Client: My target is a tetratrico peptide repeat group 5 domain-containing protein from Mammaliicoccus, possibly a single domain of it: MMTNTIDEVIELRSKKEYIKAKEKMEDILTEDPNNAYYNYQMAWCLDNLGLEHEAINYYHKAINNNLDLIYLKDAYIGLGSTYRSIGKYKEAEHILNEGLTKFDDSPVLKIFLAITHYNMNNNQKSVSLLIDTLLTNVENTEIHEYKTALKFYNENLDKIFN

My starting design is a 64-residue minibinder: PPPRRDDDDDDDDDRVDEERRQRRERFLEKLQRDKERILEDDGGDGPFSQIVIALLEVLIAALA

The predicted pose of the binder on its target:
Amino acid sequence: MMTNTIDEVIELRSKKEYIKAKEKMEDILTEDPNNAYYNYQMAWCLDNLGLEHEAINYYHKAINNNLDLIYLKDAYIGLGSTYRSIGKYKEAEHILNEGLTKFDDSPVLKIFLAITHYNMNNNQKSVSLLIDTLLTNVENTEIHEYKTALKFYNENLDKIFN
Amino acid sequence: PPPRRDDDDDDDDDRVDEERRQRRERFLEKLQRDKERILEDDGGDGPFSQIVIALLEVLIAALA
Repeated sequence: MMTNTIDEVIELRSKKEYIKAKEKMEDILTEDPNNAYYNYQMAWCLDNLGLEHEAINYYHKAINNNLDLIYLKDAYIGLGSTYRSIGKYKEAEHILNEGLTKFDDSPVLKIFLAITHYNMNNNQKSVSLLIDTLLTNVENTEIHEYKTALKFYNENLDKIFN
Repeated sequence: PPPRRDDDDDDDDDRVDEERRQRRERFLEKLQRDKERILEDDGGDGPFSQIVIALLEVLIAALA
């Protein structure tokens, strides 16, 4: 009988038993330390525990070891958010932009990049990116009736806020 | 076995769906936490903080 330890990690996470999930991932990684998916899962467990400094290296190993595309976008989001949480804003900006070179229409990557711009006091970039993301990805007829005005304000934010 | 091809379609679909749900929940929790941190910083002293929080609220609702 083959034990599926990733299924156990997913189950433990659904129960919010994050320490046990991390311990299972430690065992899994001992047997296959360069596996991209396992490194991604370990980074996720560490993020759940607030161990951001430790999670960073696991994210990088996952990305550098050809993580499957169905997880790769989330790995960029997680790494960018993790860098931002520990105040490494330039690193967050870099990795989120790298993610956008591969997932150029991702609203989630754009949102975390906009938050990173806010942290860096690049307020016009932050607001502009959030407005662009809203107009591109939110299907609401009332919002789109004001699309021309929103685009105008978005292109002239320096005049509005200065 | 979720990142690879599996022969057991029904069990794989449930686990892939649960992991996808967990990724979505994780993302929304991170966004909600970030919004709360911006709100707690200076209580929204500048107009940029208030605008960023409002835009995040709309985007969180749209993506939830």

How does it sit on the target?

Consultant: Every structure and outcome here is computed rather than measured. The binder uses two helices. The first begins on a largely polar surface, where its E19 hydrogen-bonds to target Y37, Q41 and Y71, and its R26 forms salt bridges with target D47 and D74. Further along, its F27 and L31 meet target F112. The second helix lays I51, V52, L55 and L59 along a hydrophobic stretch that includes target V127, L130 and L134.

Client: Is F48E likely to be harmful to binding?

Consultant: Yes, it is predicted to be harmful. F48, early in the binder's second helix, rests against target N123 and F161. Glutamate reaches target Y118 and hydrogen-bonds to N123, but both it and binder I51 lose touch with F161. A charged group seems a poor fit at the edge of this hydrophobic patch.

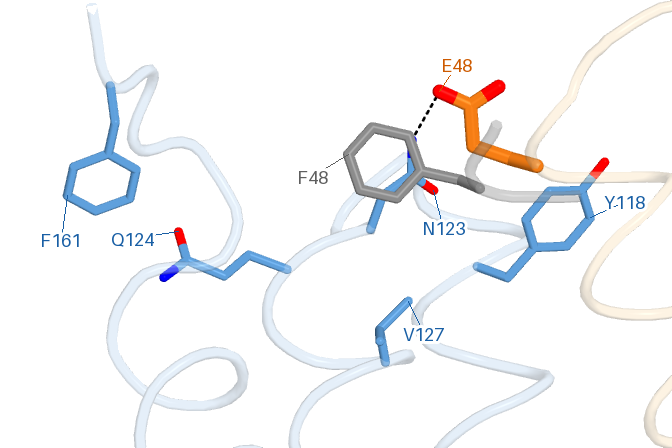
F48E is shown with the old side chain in gray, the new in orange, and target residues including Y118, N123 and F161 in blue. Only one of the repeated predictions is pictured each time, with dashes for its possible hydrogen bonds; some don't hold up in repeat predictions, and the text doesn't count them.

Client: Should I prioritize E19L when choosing which binders to make?

Consultant: No, deprioritize it; predicted binding falls. Leucine still touches target I10 and W44, but cannot replace glutamate's hydrogen bonds to Y37, Q41 and Y71. Binder R26 and S49 also lose polar contacts. This site probably needs a hydrogen-bond acceptor.

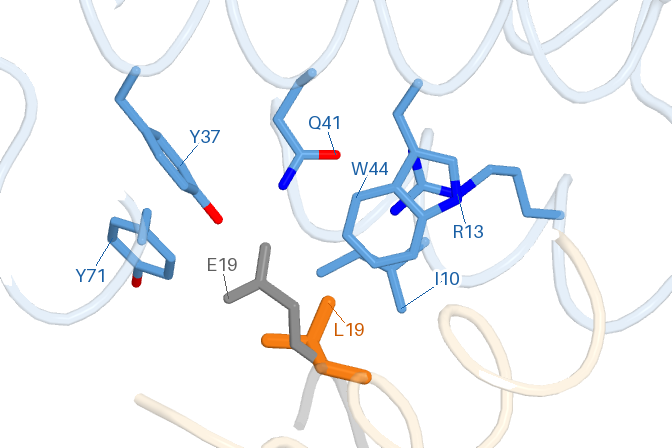
E19L is shown among target I10, Y37, Q41, W44 and Y71.

Client: Is the I51S variant worse at binding than the running best?

Consultant: Yes, it is predicted to be worse. Binder I51 lies against target V127 and F161. The serine variant cannot be placed reliably, so its contacts are unknown, but a small polar side chain would plausibly cover that greasy surface poorly.

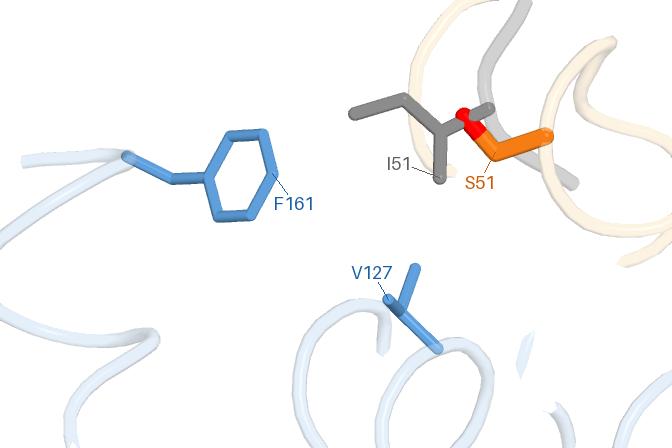
I51S is laid onto the earlier design's pose beside target V127 and F161.

Client: Would D9T+D45N+F48Y be a stronger or a weaker candidate?

Consultant: Far weaker, by the prediction. Binder D9 and D45 sit in loops with no lasting hold on the target, while F48 meets target N123 and F161. Tyrosine's added hydroxyl is therefore a suspect, but the variant's pose is uncertain and no single change can be blamed.

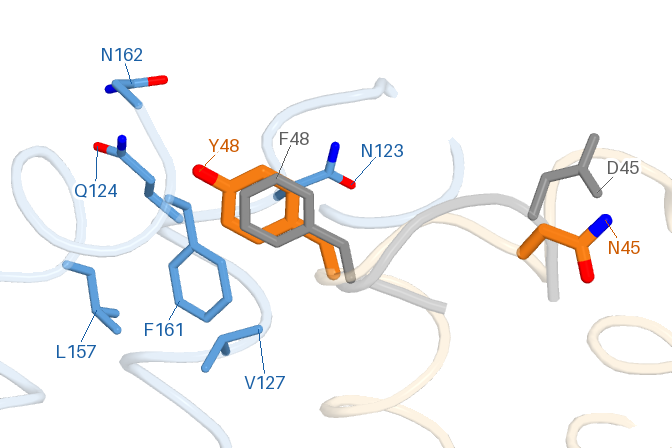
F48Y and D45N are laid onto the earlier design's pose, with target N123, V127 and F161.

Client: Will the target be bound less tightly after R26Q+P47Q+V52S?

Consultant: Yes, it is expected to be bound far less tightly. Glutamine lacks the charge that pairs binder R26 with target D47 and D74. Binder P47 and V52, which touch target F161 and L130 respectively, both turn polar. Any of these could hurt, and no dependable pose shows what the new residues do.

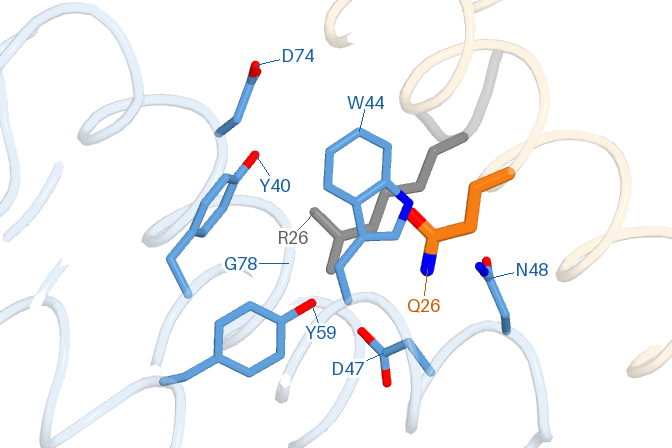
R26Q is shown with target W44, D47, Y59 and D74.

Client: Is S49A likely to harm binding?

Consultant: No, it is predicted to be neutral. In the second helix, S49 touches target Y118 and hydrogen-bonds to it. Alanine keeps the contact without the bond, suggesting that the hydroxyl adds little. The starting design remains the running best.

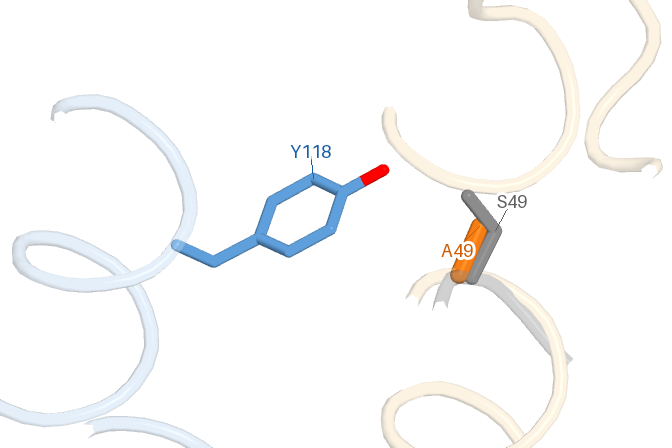
S49A is shown beside target Y118.

Client: Should I prioritize L55M?

Consultant: No, deprioritize it; computed binding falls. L55, midway along the second helix, nestles against target L130 and I131. Methionine is also hydrophobic, but longer and more flexible. Leucine's branched shape may fit better, although the variant's placement is too uncertain to confirm that.

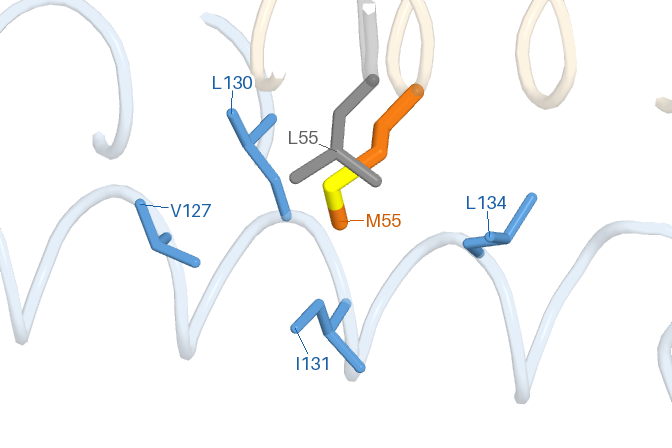
L55M is laid onto the earlier design's pose near target V127, L130, I131 and L134.

Client: Is Q22E+E25Q+V52I worse at binding than the running best?

Consultant: No, it is predicted to be about equivalent. Binder residue 22 trades hydrogen bonds with target R13 and the I10 backbone for a salt bridge to R13, while residue 25 loses its bridge to target K16. The larger I52 keeps target L130 and adds Y118 and V127. Contacts also shift elsewhere, with binder R26 losing its bridge to target D74. Gains and losses may cancel, and these changes are not carried forward.

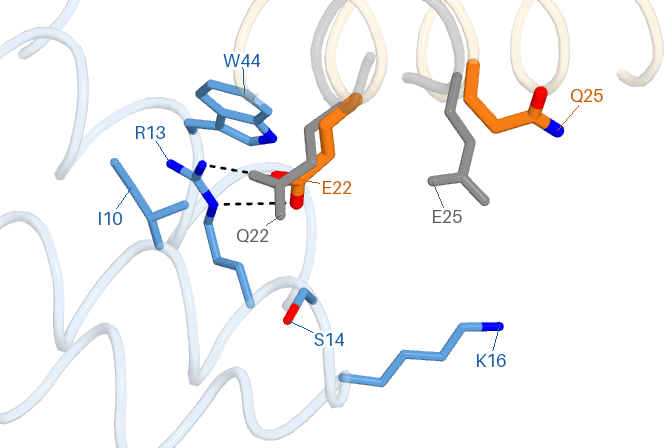
Q22E and E25Q are shown with target I10, R13, K16 and W44.

Client: Would L63H be a stronger or a weaker candidate?

Consultant: Much weaker, as modelled. L63, near the end of the second helix, only grazes target P107 and I111, and the histidine variant has no trustworthy pose. A polar ring may be unwelcome in that nonpolar corner, but such light contact does not explain so large a drop.

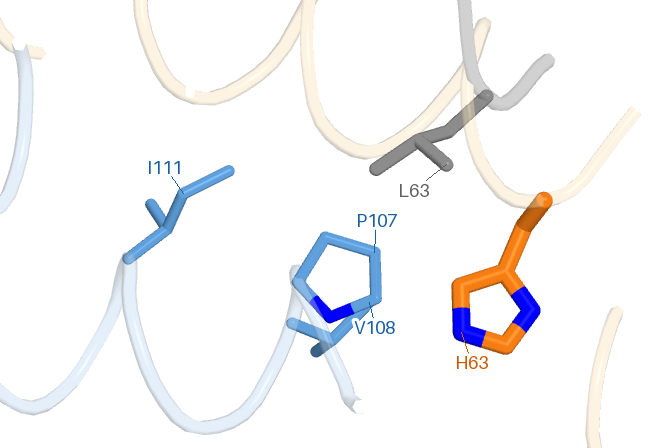
L63H is shown near target P107, V108 and I111.

Client: Will the target be bound less tightly after P2V?

Consultant: No, about equally tightly, according to the prediction. In the binder's opening loop, neither proline nor valine keeps any consistent contact with the target, which probably explains the indifference. The starting design stays the running best.

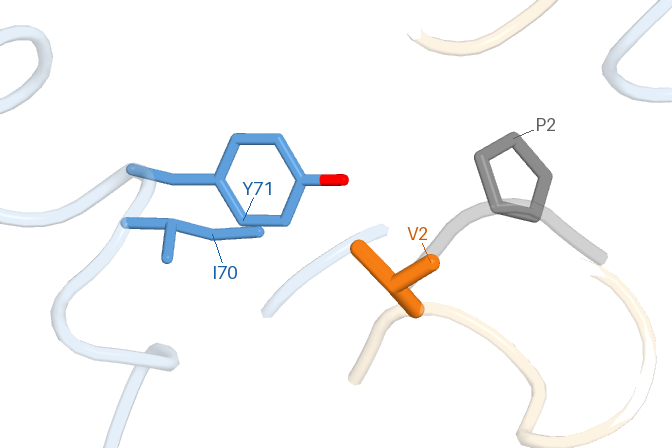
P2V is shown with the old binder laid onto the new pose, along with target I70 and Y71.

Client: Is R23S likely to be harmful to binding?

Consultant: No, it is predicted to be highly beneficial, and it becomes the running best. In the first helix, R23 lies against target W44, Y71 and D74, without forming a salt bridge to that aspartate. Serine keeps the W44 contact and hydrogen-bonds to D74.

Other binder residues adjust too. R26 exchanges its salt bridges to target D47 and D74 for a hydrogen bond to Y40, F27 reaches target G78, and L63 meets target V108. My inference is that the bulky arginine keeps the helix from settling, and that a better fit outweighs the lost salt bridges.

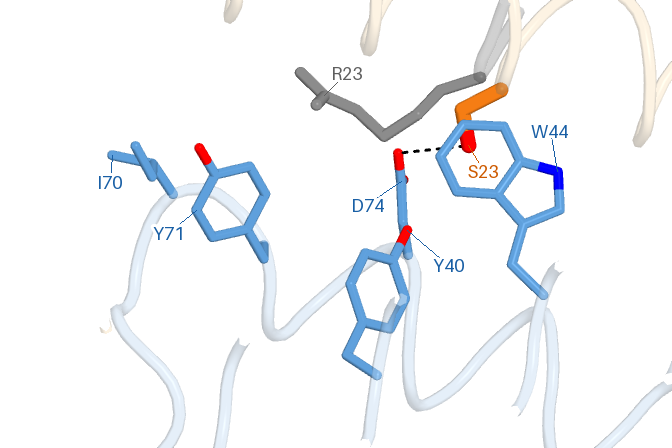
R23S is shown among target Y40, W44, Y71 and D74.

Client: With R23S carried forward, should I prioritize R4H+S23A+I51G?

Consultant: No, deprioritize it; predicted binding falls sharply. Binder loop residue 4 has no stable target contact either way. A23 still touches target W44 but cannot hydrogen-bond to D74. G51 gives up target V127 and F161, and glycine also tends to destabilize helices. These two changes are the likelier causes, though their shares cannot be separated.

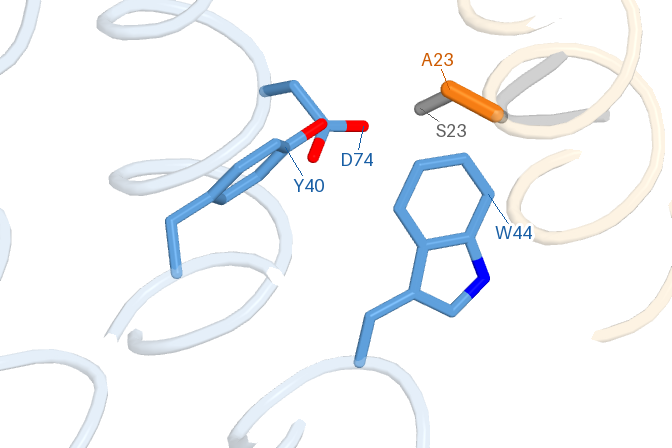
S23A is shown with target Y40, W44 and D74.

Client: Is S49R worse at binding than the running best?

Consultant: No, it is predicted to be better, and it joins R23S in the running best. Arginine loses serine's hydrogen bond to target Y118 but still lies against that residue. Nearby, binder F48 gains target V127 while binder P47 loses target F161. Alanine drops the same bond with no benefit, albeit in the starting design, so arginine's long side chain may cover the ring better or nudge its neighbors. The contacts do not settle which.

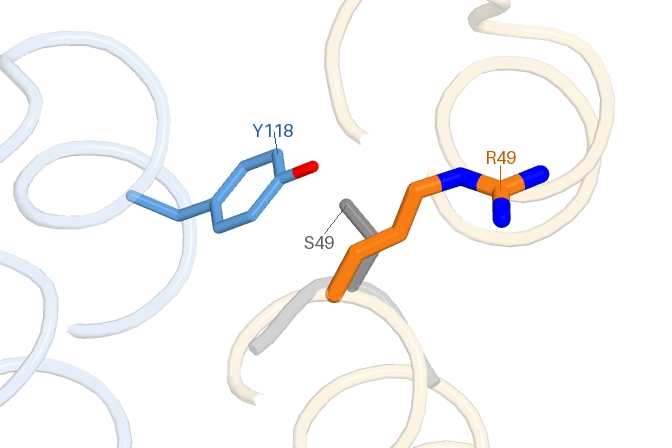
S49R is shown next to target Y118.

Client: Would F27E be a stronger or a weaker candidate?

Consultant: Far weaker, the prediction suggests. In the running best, F27 reaches from the first helix to target D74, I77, G78 and F112. Glutamate retains only I77 and adds a hydrogen bond to target S81. That probably cannot repay the loss of aromatic packing and the cost of placing a negative charge near target D74.

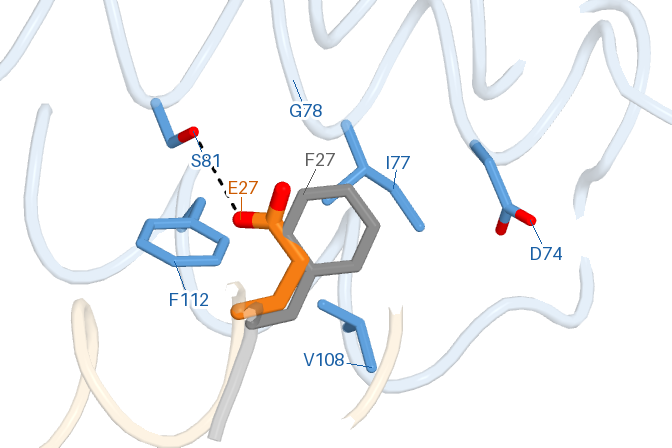
F27E is shown among target D74, I77, G78, S81 and F112.

Client: Will the target be bound less tightly after I51M?

Consultant: No, it is expected to be bound about as tightly, and the running best keeps isoleucine. Methionine holds on to target V127 while losing F161. Taken with the serine result, this suggests that binder position 51 needs hydrophobic bulk but allows some variation in shape.

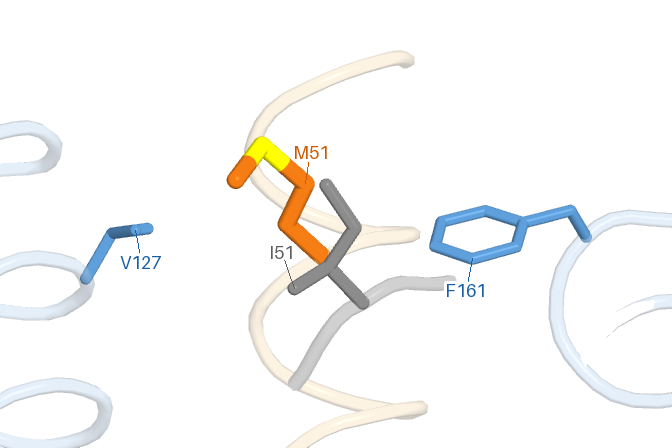
I51M is shown beside target V127 and F161.

Client: Is D12E+L31M+F48V likely to be harmful to binding?

Consultant: No, it is predicted to be beneficial, and all three changes enter the running best. Binder residue 12 has no persistent target contact before or after. M31 keeps leucine's contacts with target I111 and F112 and extends to V108. V48 gives up target Q124, V127 and F161, keeps N123 and gains Y118, while binder L63 loses target V108. Rearranged hydrophobic packing may account for the gain, but no one change can take the credit. An aromatic ring at binder position 48 does appear dispensable in this combination.

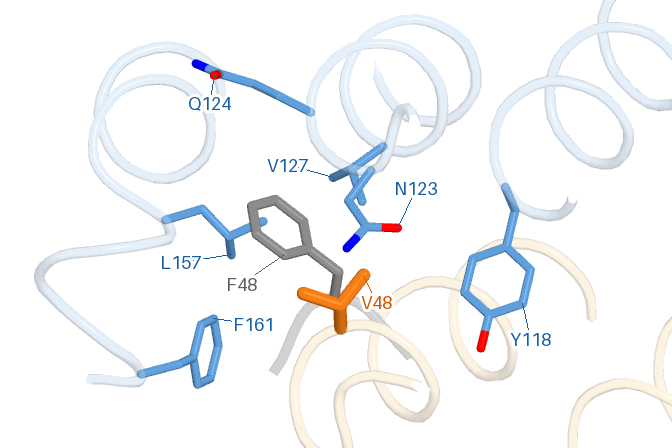
F48V is shown with target Y118, N123, V127 and F161.

Client: Which design is best overall?

Consultant: The one carrying D12E+R23S+L31M+F48V+S49R, which is predicted to bind far better than the start and has a confidently modelled interface. Its sequence is: PPPRRDDDDDDEDDRVDEERRQSRERFLEKMQRDKERILEDDGGDGPVRQIVIALLEVLIAALA

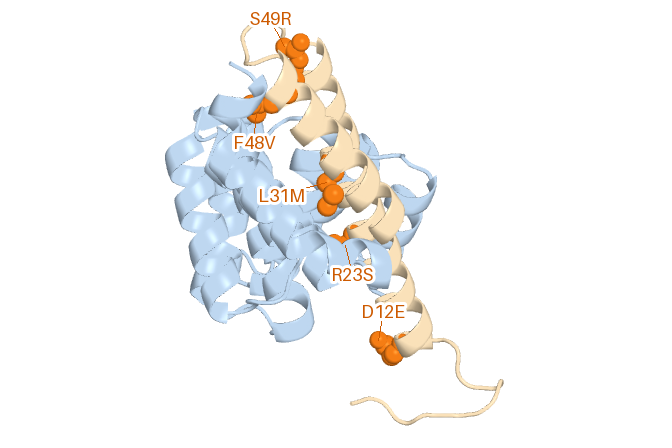
The whole final complex is shown with the target in pale blue, the binder in pale orange, and side chains that differ from the start as orange spheres.

Client: What does this target want from a binder?

Consultant: On the binder's first helix, the predictions favor well-fitted polar groups followed by hydrophobic ones. That means glutamate at 19 for target Y37, Q41 and Y71, a small hydrogen-bonding serine at 23 for target D74, and phenylalanine at 27 against target I77, G78 and F112. Methionine fits at 31, though its own contribution is not isolated.

On the second helix, they favor hydrophobic bulk at 51, leucine at 55 and 63, and arginine at 49 against target Y118. Position 48 accommodates phenylalanine or, in the final combination, valine.

They argue against glutamate at binder positions 27 and 48, leucine at 19, a bulky arginine at 23, a small residue at 51, methionine at 55 and histidine at 63. At both 27 and 48, a new hydrogen bond does not appear to compensate for putting a charge where the target offers hydrophobic packing.